# Side-chain swaps in a minibinder against a DUF1367 protein

The target is a DUF1367 domain-containing protein from Oxalobacteraceae.

Target sequence: MKEIVLTKAAGGVLVPTDPQAAEYIAKLKTGAAVRATVKQQRNPRFHRKFFALLNLAFDAWEPAANTYKGQVVGKNFDQFRNDIVCLAGFYEMAVNLRGETRLTAKSISFANMGQAEFDDLYNATVNVILKHILTTYDRDTLDAVMDQLLGFF

Starting binder sequence: QKIYILELEIEMEDEEKRELYKRRFDRIVERNRYNLELALRLARIFIRMLSEEIPGFEAKVRVLN

In silico complex, binder last:
């Protein structure tokens, strides 16, 4: 069973809240019917905080290589999120058709996540971001920026 | 002393929310009056996240001076 997070938009429609949910819906054929169990998310602040952190890092990230076959290739948030989550230690291992071991980011569900579990995810993600992206920030600097970002919403 | 002016242009149907986001943006600029790079970064993130959450939301930020 696949979990995705949806947000109620104007007109009484449910839209994908994040790129992972959008990717799942994009794989459905137009006119496809799905059966879903719908629960109101109990920890909307966990979701907002985690994606605000990812957006901060993504904005600051400057990829070393941004061309492919002579064309400029832009940043992809979904791929960035998966890479960060894998580096934070939240991955699954699988063997592909070439016999190579690949790391795939775990799906993250905030609906049933407790505070301690969220803090572990968040702190591990912060450590990856400070090490690889925001290398001039210490934790206090990051926390101050996050307070401003979260205070907007 | 502030050495830049940021202009945030917001287009959305809800005028009350438009004014709310404008006031919150102005607060961010005031807190970062000596750090243009951070103010712009926060503005870009706000615009991106709001554009994904609110249908019909559009915004631009410009540096004046």
């Amino acid at each position: 069973m696949k979990e995705i997070v949806l947000t109620k938009a104007a007109g009484g429609v449910l839209v994908p809240t994040d790129p992972q949910a959008a990717e799942y819906i994009a794989k459905l054929k137009t006119g496809a019917a799905v059966r879903a169990t719908v629960k109101q998310q109990r920890n909307p602040r966990f979701h907002r905080k985690f994606f605000a952190l990812l957006n901060l890092a993504f904005d600051a990230w400057e990829p070393a290589a941004n061309t492919y076959k002579g064309q400029v290739v832009g940043k992809n948030f979904d791929q960035f999120r998966n890479d960060i989550v894998c580096l934070a230690g939240f991955y699954e291992m699988a063997v592909n058709l070439r016999g190579e071991t690949r790391l795939t980011a775990k799906s993250i569900s905030f609906a049933n996540m407790g505070q301690a579990e969220f803090d572990d995810l968040y702190n591990a993600t912060v450590n990856v971001i400070l090490k690889h992206i925001l290398t001039t920030y210490d934790r206090d600097t990051l926390d101050a920026v996050m307070d401003q970002l979260l205070g907007f919403f | 002393q502030k050495i830049y002016i940021l202009e945030l242009e917001i287009e959305m149907e809800d005028e009350e929310k438009r004014e709310l986001y404008k006031r919150r943006f102005d607060r961010i600029v005031e807190r970062n009056r000596y750090n243009l790079e951070l103010a712009l970064r926060l503005a870009r993130i706000f615009i991106r996240m709001l554009s994904e959450e609110i249908p019909g939301f559009e915004a631009k930020v410009r540096v004046l001076n």

All structures and binding outcomes here are computed predictions, not measurements.

1. What happens when the binder takes I to M at position 28 and L to F at position 38? Computed binding goes down relative to the starting design. On the binder's first helix, M28 rests on target F152, whereas I28 meets target Q148. On the second, F38 keeps leucine's contact with target V145. Binder Y21 and L50 lose touch with F152, which may explain the loss, though neither swap can be singled out.

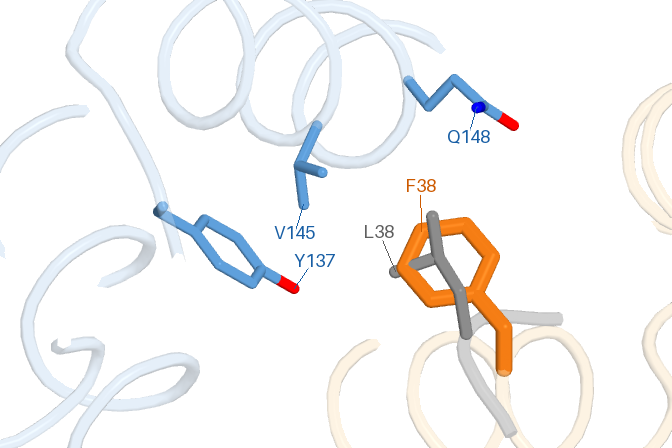
L to F at position 38 beside target Y137, V145 and Q148, with the old side chain gray, the new one orange and target residues blue. Only one of the repeated predictions is pictured each time, with dashes for its possible hydrogen bonds; the description keeps to bonds found in a majority of the models.

2. How does the second helix respond to I to F at position 45 with F to W at position 46? The pair scores far below the starting design. Binder I45 lies against target N55, L56, D59 and L149, and binder F46 against target L149, F152 and F153. The variant cannot be placed reliably, so crowding by the larger rings is only an inference.

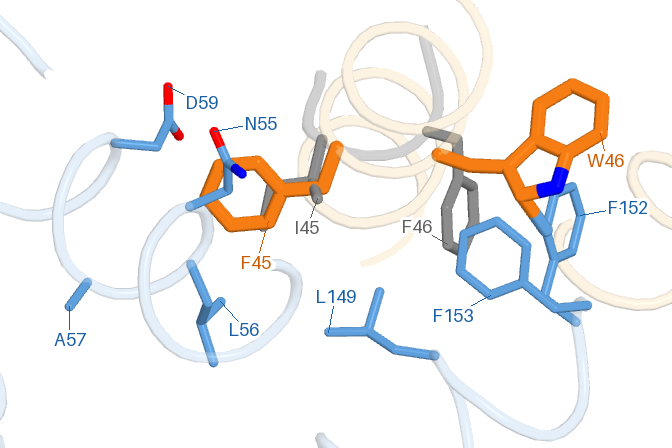
I to F at position 45 and F to W at position 46, with target N55, L56, D59, L149, F152 and F153.

3. What does R to F at position 41 do? It brings a large predicted loss. Binder R41 lies along target L56, D59 and A60 and forms a salt bridge with D59. Phenylalanine cannot pair with that negative charge, a plausible cause, although the variant's placement is too uncertain to show new contacts.

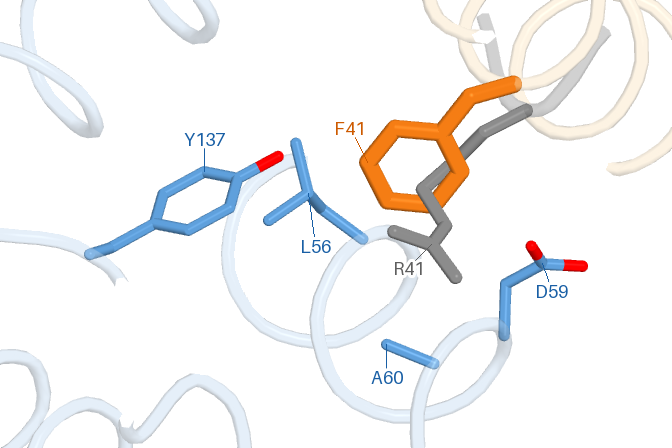
R to F at position 41, near target L56, D59, A60 and Y137.

4. How do L to Y at position 42 and I to V at position 45 fare together? They come out ahead in the prediction, giving a new best design so far. Binder Y42 keeps leucine's contacts with target Q148 and L149, and also touches target V145 and hydrogen-bonds to its backbone. The smaller binder V45 retains target N55 and L149 but gives up L56 and D59. Either the added reach or the reduced bulk could help; this round does not separate them.

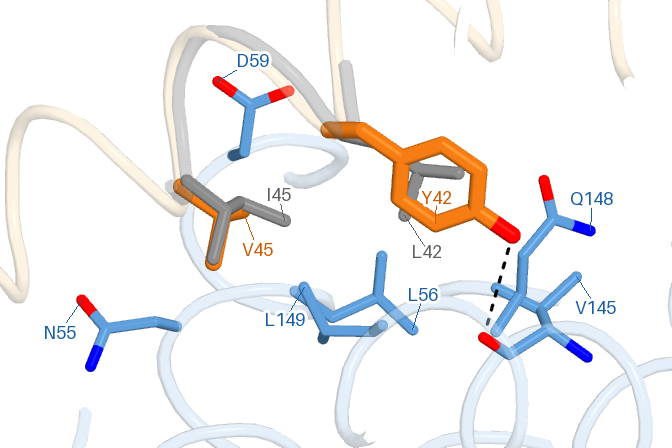
L to Y at position 42 and I to V at position 45, among target N55, L56, D59, V145, Q148 and L149.

5. With both swaps carried forward, what follows from V to Y at position 45? Computed binding drops steeply. Binder V45 fits against target N55 and L149, while the tyrosine variant has no dependable modelled position. Together with round 2, this suggests too little room for an aromatic ring.

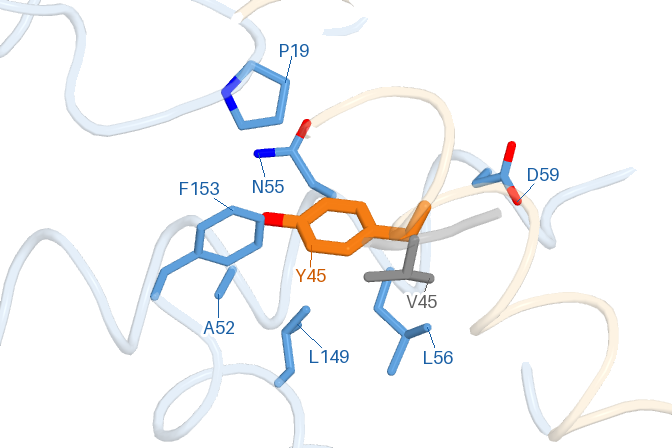
V to Y at position 45, with target residues including A52, N55, L56, D59 and L149.

6. What about V to M at position 45 alongside R to Q at position 48? The variant falls far behind the best design so far in the prediction. Binder R48 hydrogen-bonds to target N55, which binder V45 also touches, and leans on target F58 and F77. Glutamine may be too short to do the same, or methionine too long for its site, but no trustworthy arrangement emerges to tell.

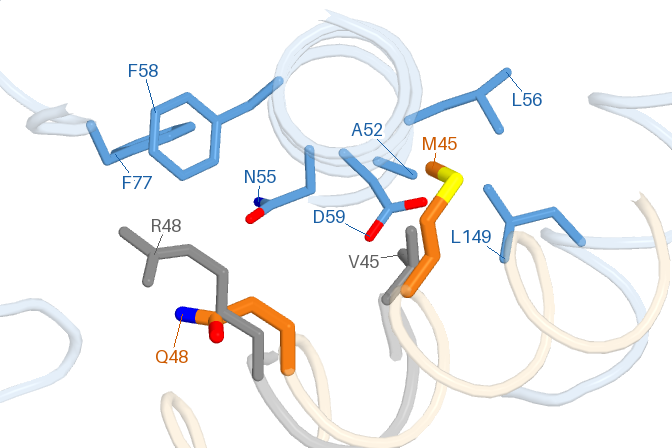
V to M at position 45 and R to Q at position 48, overlaid on the earlier design's pose near target N55, F58, F77 and L149.

7. What is the effect of R to Y at position 48 and E to Y at position 53? The combination is predicted to be very damaging. Binder Y48 only grazes target N55 and D59, losing arginine's hydrogen bond and aromatic neighbours. Binder Y53 meets target F153 but forfeits the salt bridge between binder E53 and the target's own R48. Losing either polar interaction could account for the result.

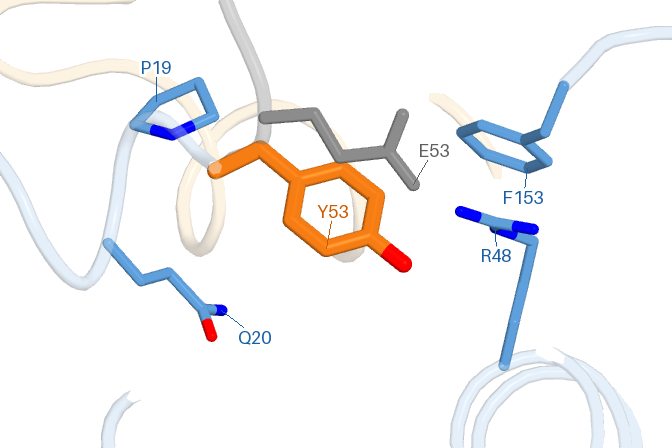
E to Y at position 53, beside target P19, Q20, R48 and F153.

8. On the first helix, how does N to T at position 32 compare? It scores far below the best design so far. Binder N32 hydrogen-bonds to target Q148, whereas threonine makes no lasting contact, and binder Y21 and R24 come away from target F152. Threonine's hydroxyl probably lacks the reach of the amide, which may help hold this helix in place.

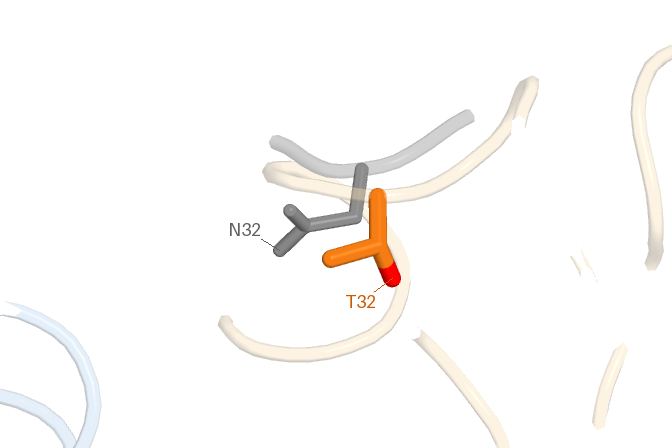
N to T at position 32, with the old binder overlaid on the new pose and no target residue near enough to draw.

9. Where do Y to T at position 42 and E to W at position 53 lead? They lead to a large predicted loss. Binder T42 still touches target V145, Q148 and L149, without the backbone hydrogen bond. Binder W53 lies against target V15 and F153 in place of the salt bridge to target R48. Binder R24 also loses its hydrogen bonds to the target backbone, and the new nonpolar contacts apparently do not compensate.

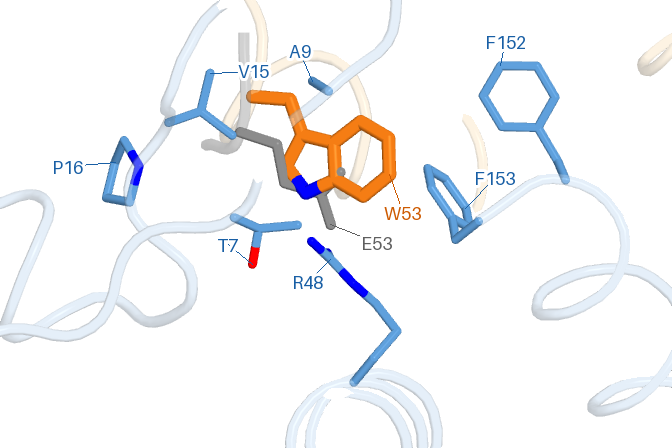
E to W at position 53, with target residues including V15, R48, F152 and F153.

10. What does Y to K at position 42 do on its own? Computed binding goes down sharply. Binder K42 touches target V145 and hydrogen-bonds to target Q148, but lacks tyrosine's backbone bond and its contact with target L149. Binder Y21 and R24 also release target F152. A charged side chain seems poorly suited to this largely nonpolar patch.

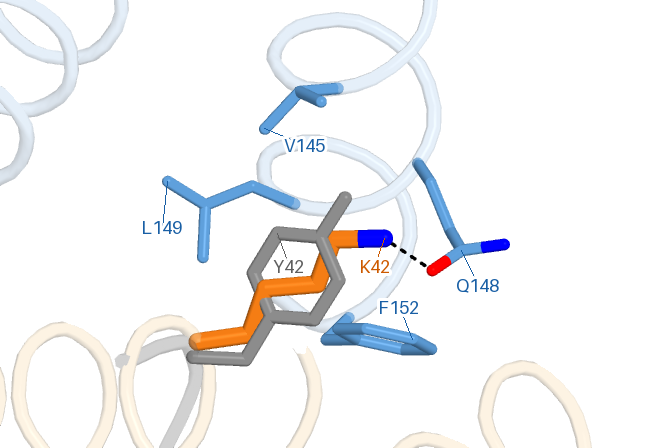
Y to K at position 42, next to target V145, Q148, L149 and F152.

11. How does the design fare with F to V at position 25 and L to R at position 50? It comes out behind in the prediction. Binder F25 brushes target F152, while valine makes no stable contact. Binder L50 sits against target F152 and F153, whereas arginine brings a positive charge close to target R48. Repulsion and lost hydrophobic contact are both plausible causes.

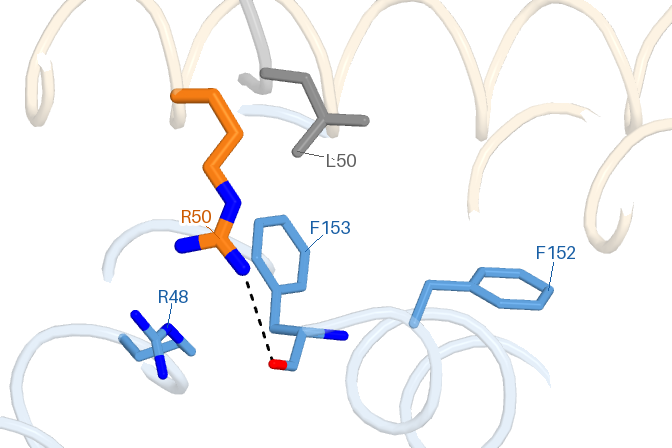
L to R at position 50, near target R48, F152 and F153.

12. What comes of F to I at position 46? Computed binding goes up, and the swap joins the best design so far. Binder I46 touches target L149, F152 and F153 just as phenylalanine does. Elsewhere, binder V45 gains contact with target D59 while some other contacts lapse. The contacts do not clearly explain the gain; a smaller hydrophobic side chain may simply fit more easily.

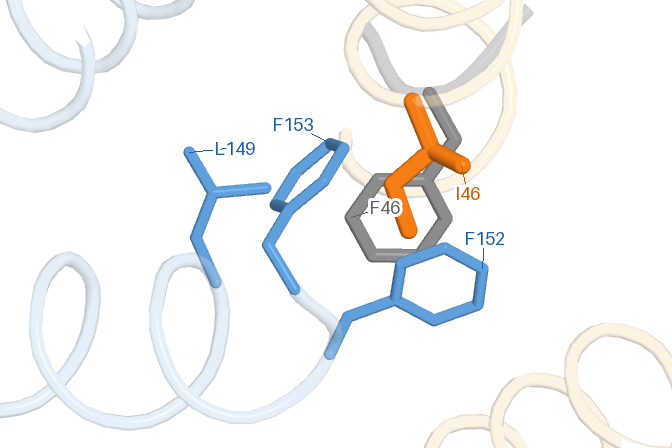
F to I at position 46, with target L149, F152 and F153.

13. With binder I46 in place, what does Y to L at position 42 do? The return to leucine is predicted to be tolerated, scoring about the same, and tyrosine stays. Binder L42 keeps target Q148 and L149 but loses both the contact and the backbone hydrogen bond with target V145. That bond therefore looks dispensable here, hinting that the valine swap mattered in round 4.

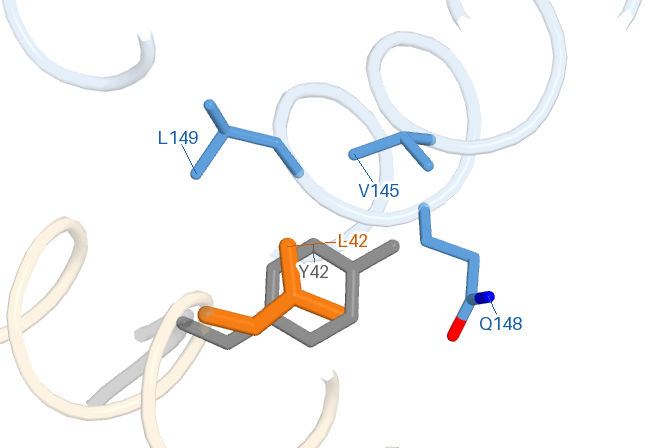
Y to L at position 42, beside target V145, Q148 and L149.

14. How does V to F at position 29, on the first helix, turn out? It gives a predicted gain and is carried forward. Neither side chain makes sustained contact with the target. However, binder F25 now rests on target F152, binder I28 moves from F152 to target Q148, and binder Y42 gains a hydrogen bond to Q148. The ring may act indirectly, by adjusting how the binder's helices sit.

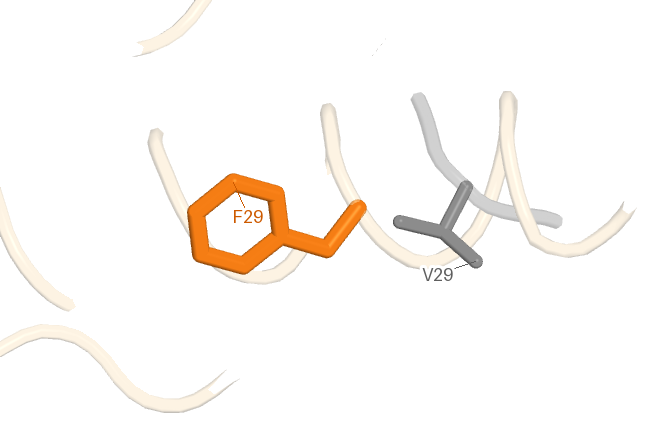
V to F at position 29, with no target residue close enough to appear.

15. What changes with I to T at position 28? The variant scores about level with the best design so far, which keeps isoleucine. Binder I28 lies against target Q148, while threonine only skims target Q148 and F152. Close contact at this position appears to contribute little.

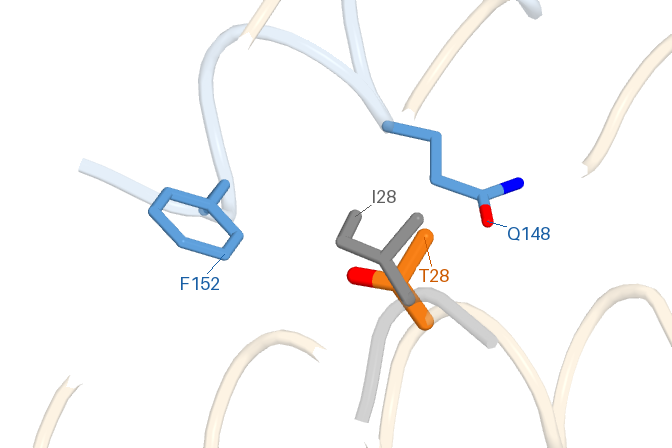
I to T at position 28, near target Q148 and F152.

16. What results from F to M at position 25 with L to W at position 50? The pair scores below the best design so far and is dropped. Binder M25 makes only glancing contact with target F152, on which F25 rests. Binder W50 keeps F152 but loses leucine's contact with target F153, and binder Y21 leaves F152. Poorer coverage of these two rings may be the cause, through either swap.

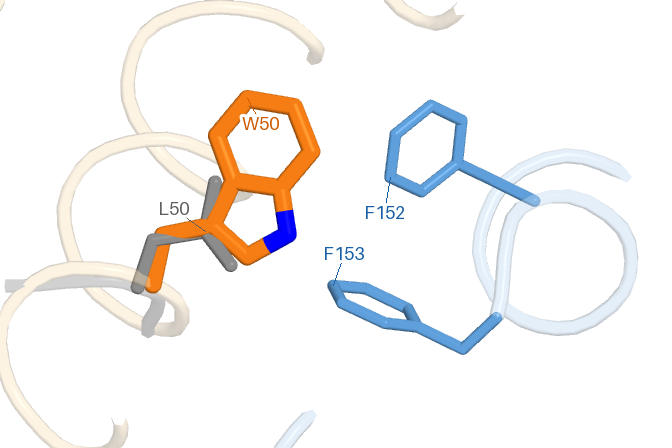
L to W at position 50 beside target F152 and F153, with the old binder overlaid on the new pose.

The best design overall is that of round 14, which comes out far ahead of the start in the prediction. It carries V to F at position 29, L to Y at position 42, I to V at position 45 and F to I at position 46.

Final binder sequence: QKIYILELEIEMEDEEKRELYKRRFDRIFERNRYNLELALRYARVIIRMLSEEIPGFEAKVRVLN

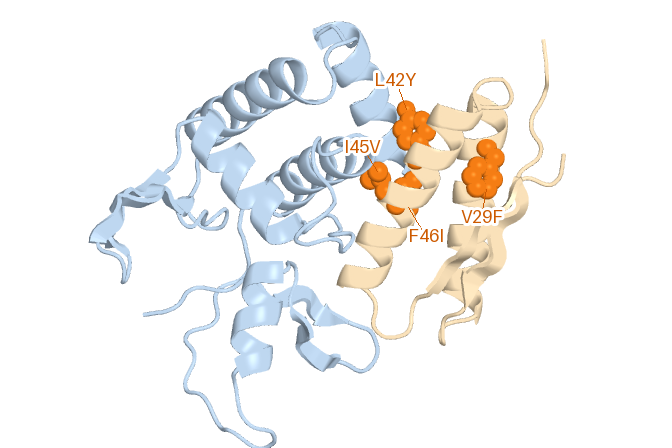
The whole final complex, with the target pale blue, the binder pale orange and side chains that differ from the start as orange spheres.

Against this target, the predictions favor a compact hydrophobic centre on the binder's second helix: valine at 45 against target N55, L56 and L149, and isoleucine at 46 against target L149, F152 and F153. Tyrosine and leucine serve about equally at binder position 42. Binder Y21, R24, F25, M49 and L50 cover the target's two terminal phenylalanines, and phenylalanine at binder position 29 seems to help indirectly.

Around that centre, the predictions favor matched polar partners: binder R41 and R44 with target D59, binder E53 with target R48, binder R48 with target N55, and binder N32 with target Q148. Single swaps argue against threonine at 32, phenylalanine at 41, lysine at 42 and tyrosine at 45. Paired swaps suggest, less directly, avoiding extra bulk at 45 and 46, arginine or tryptophan at 50, and removal of the binder's charges at 48 and 53.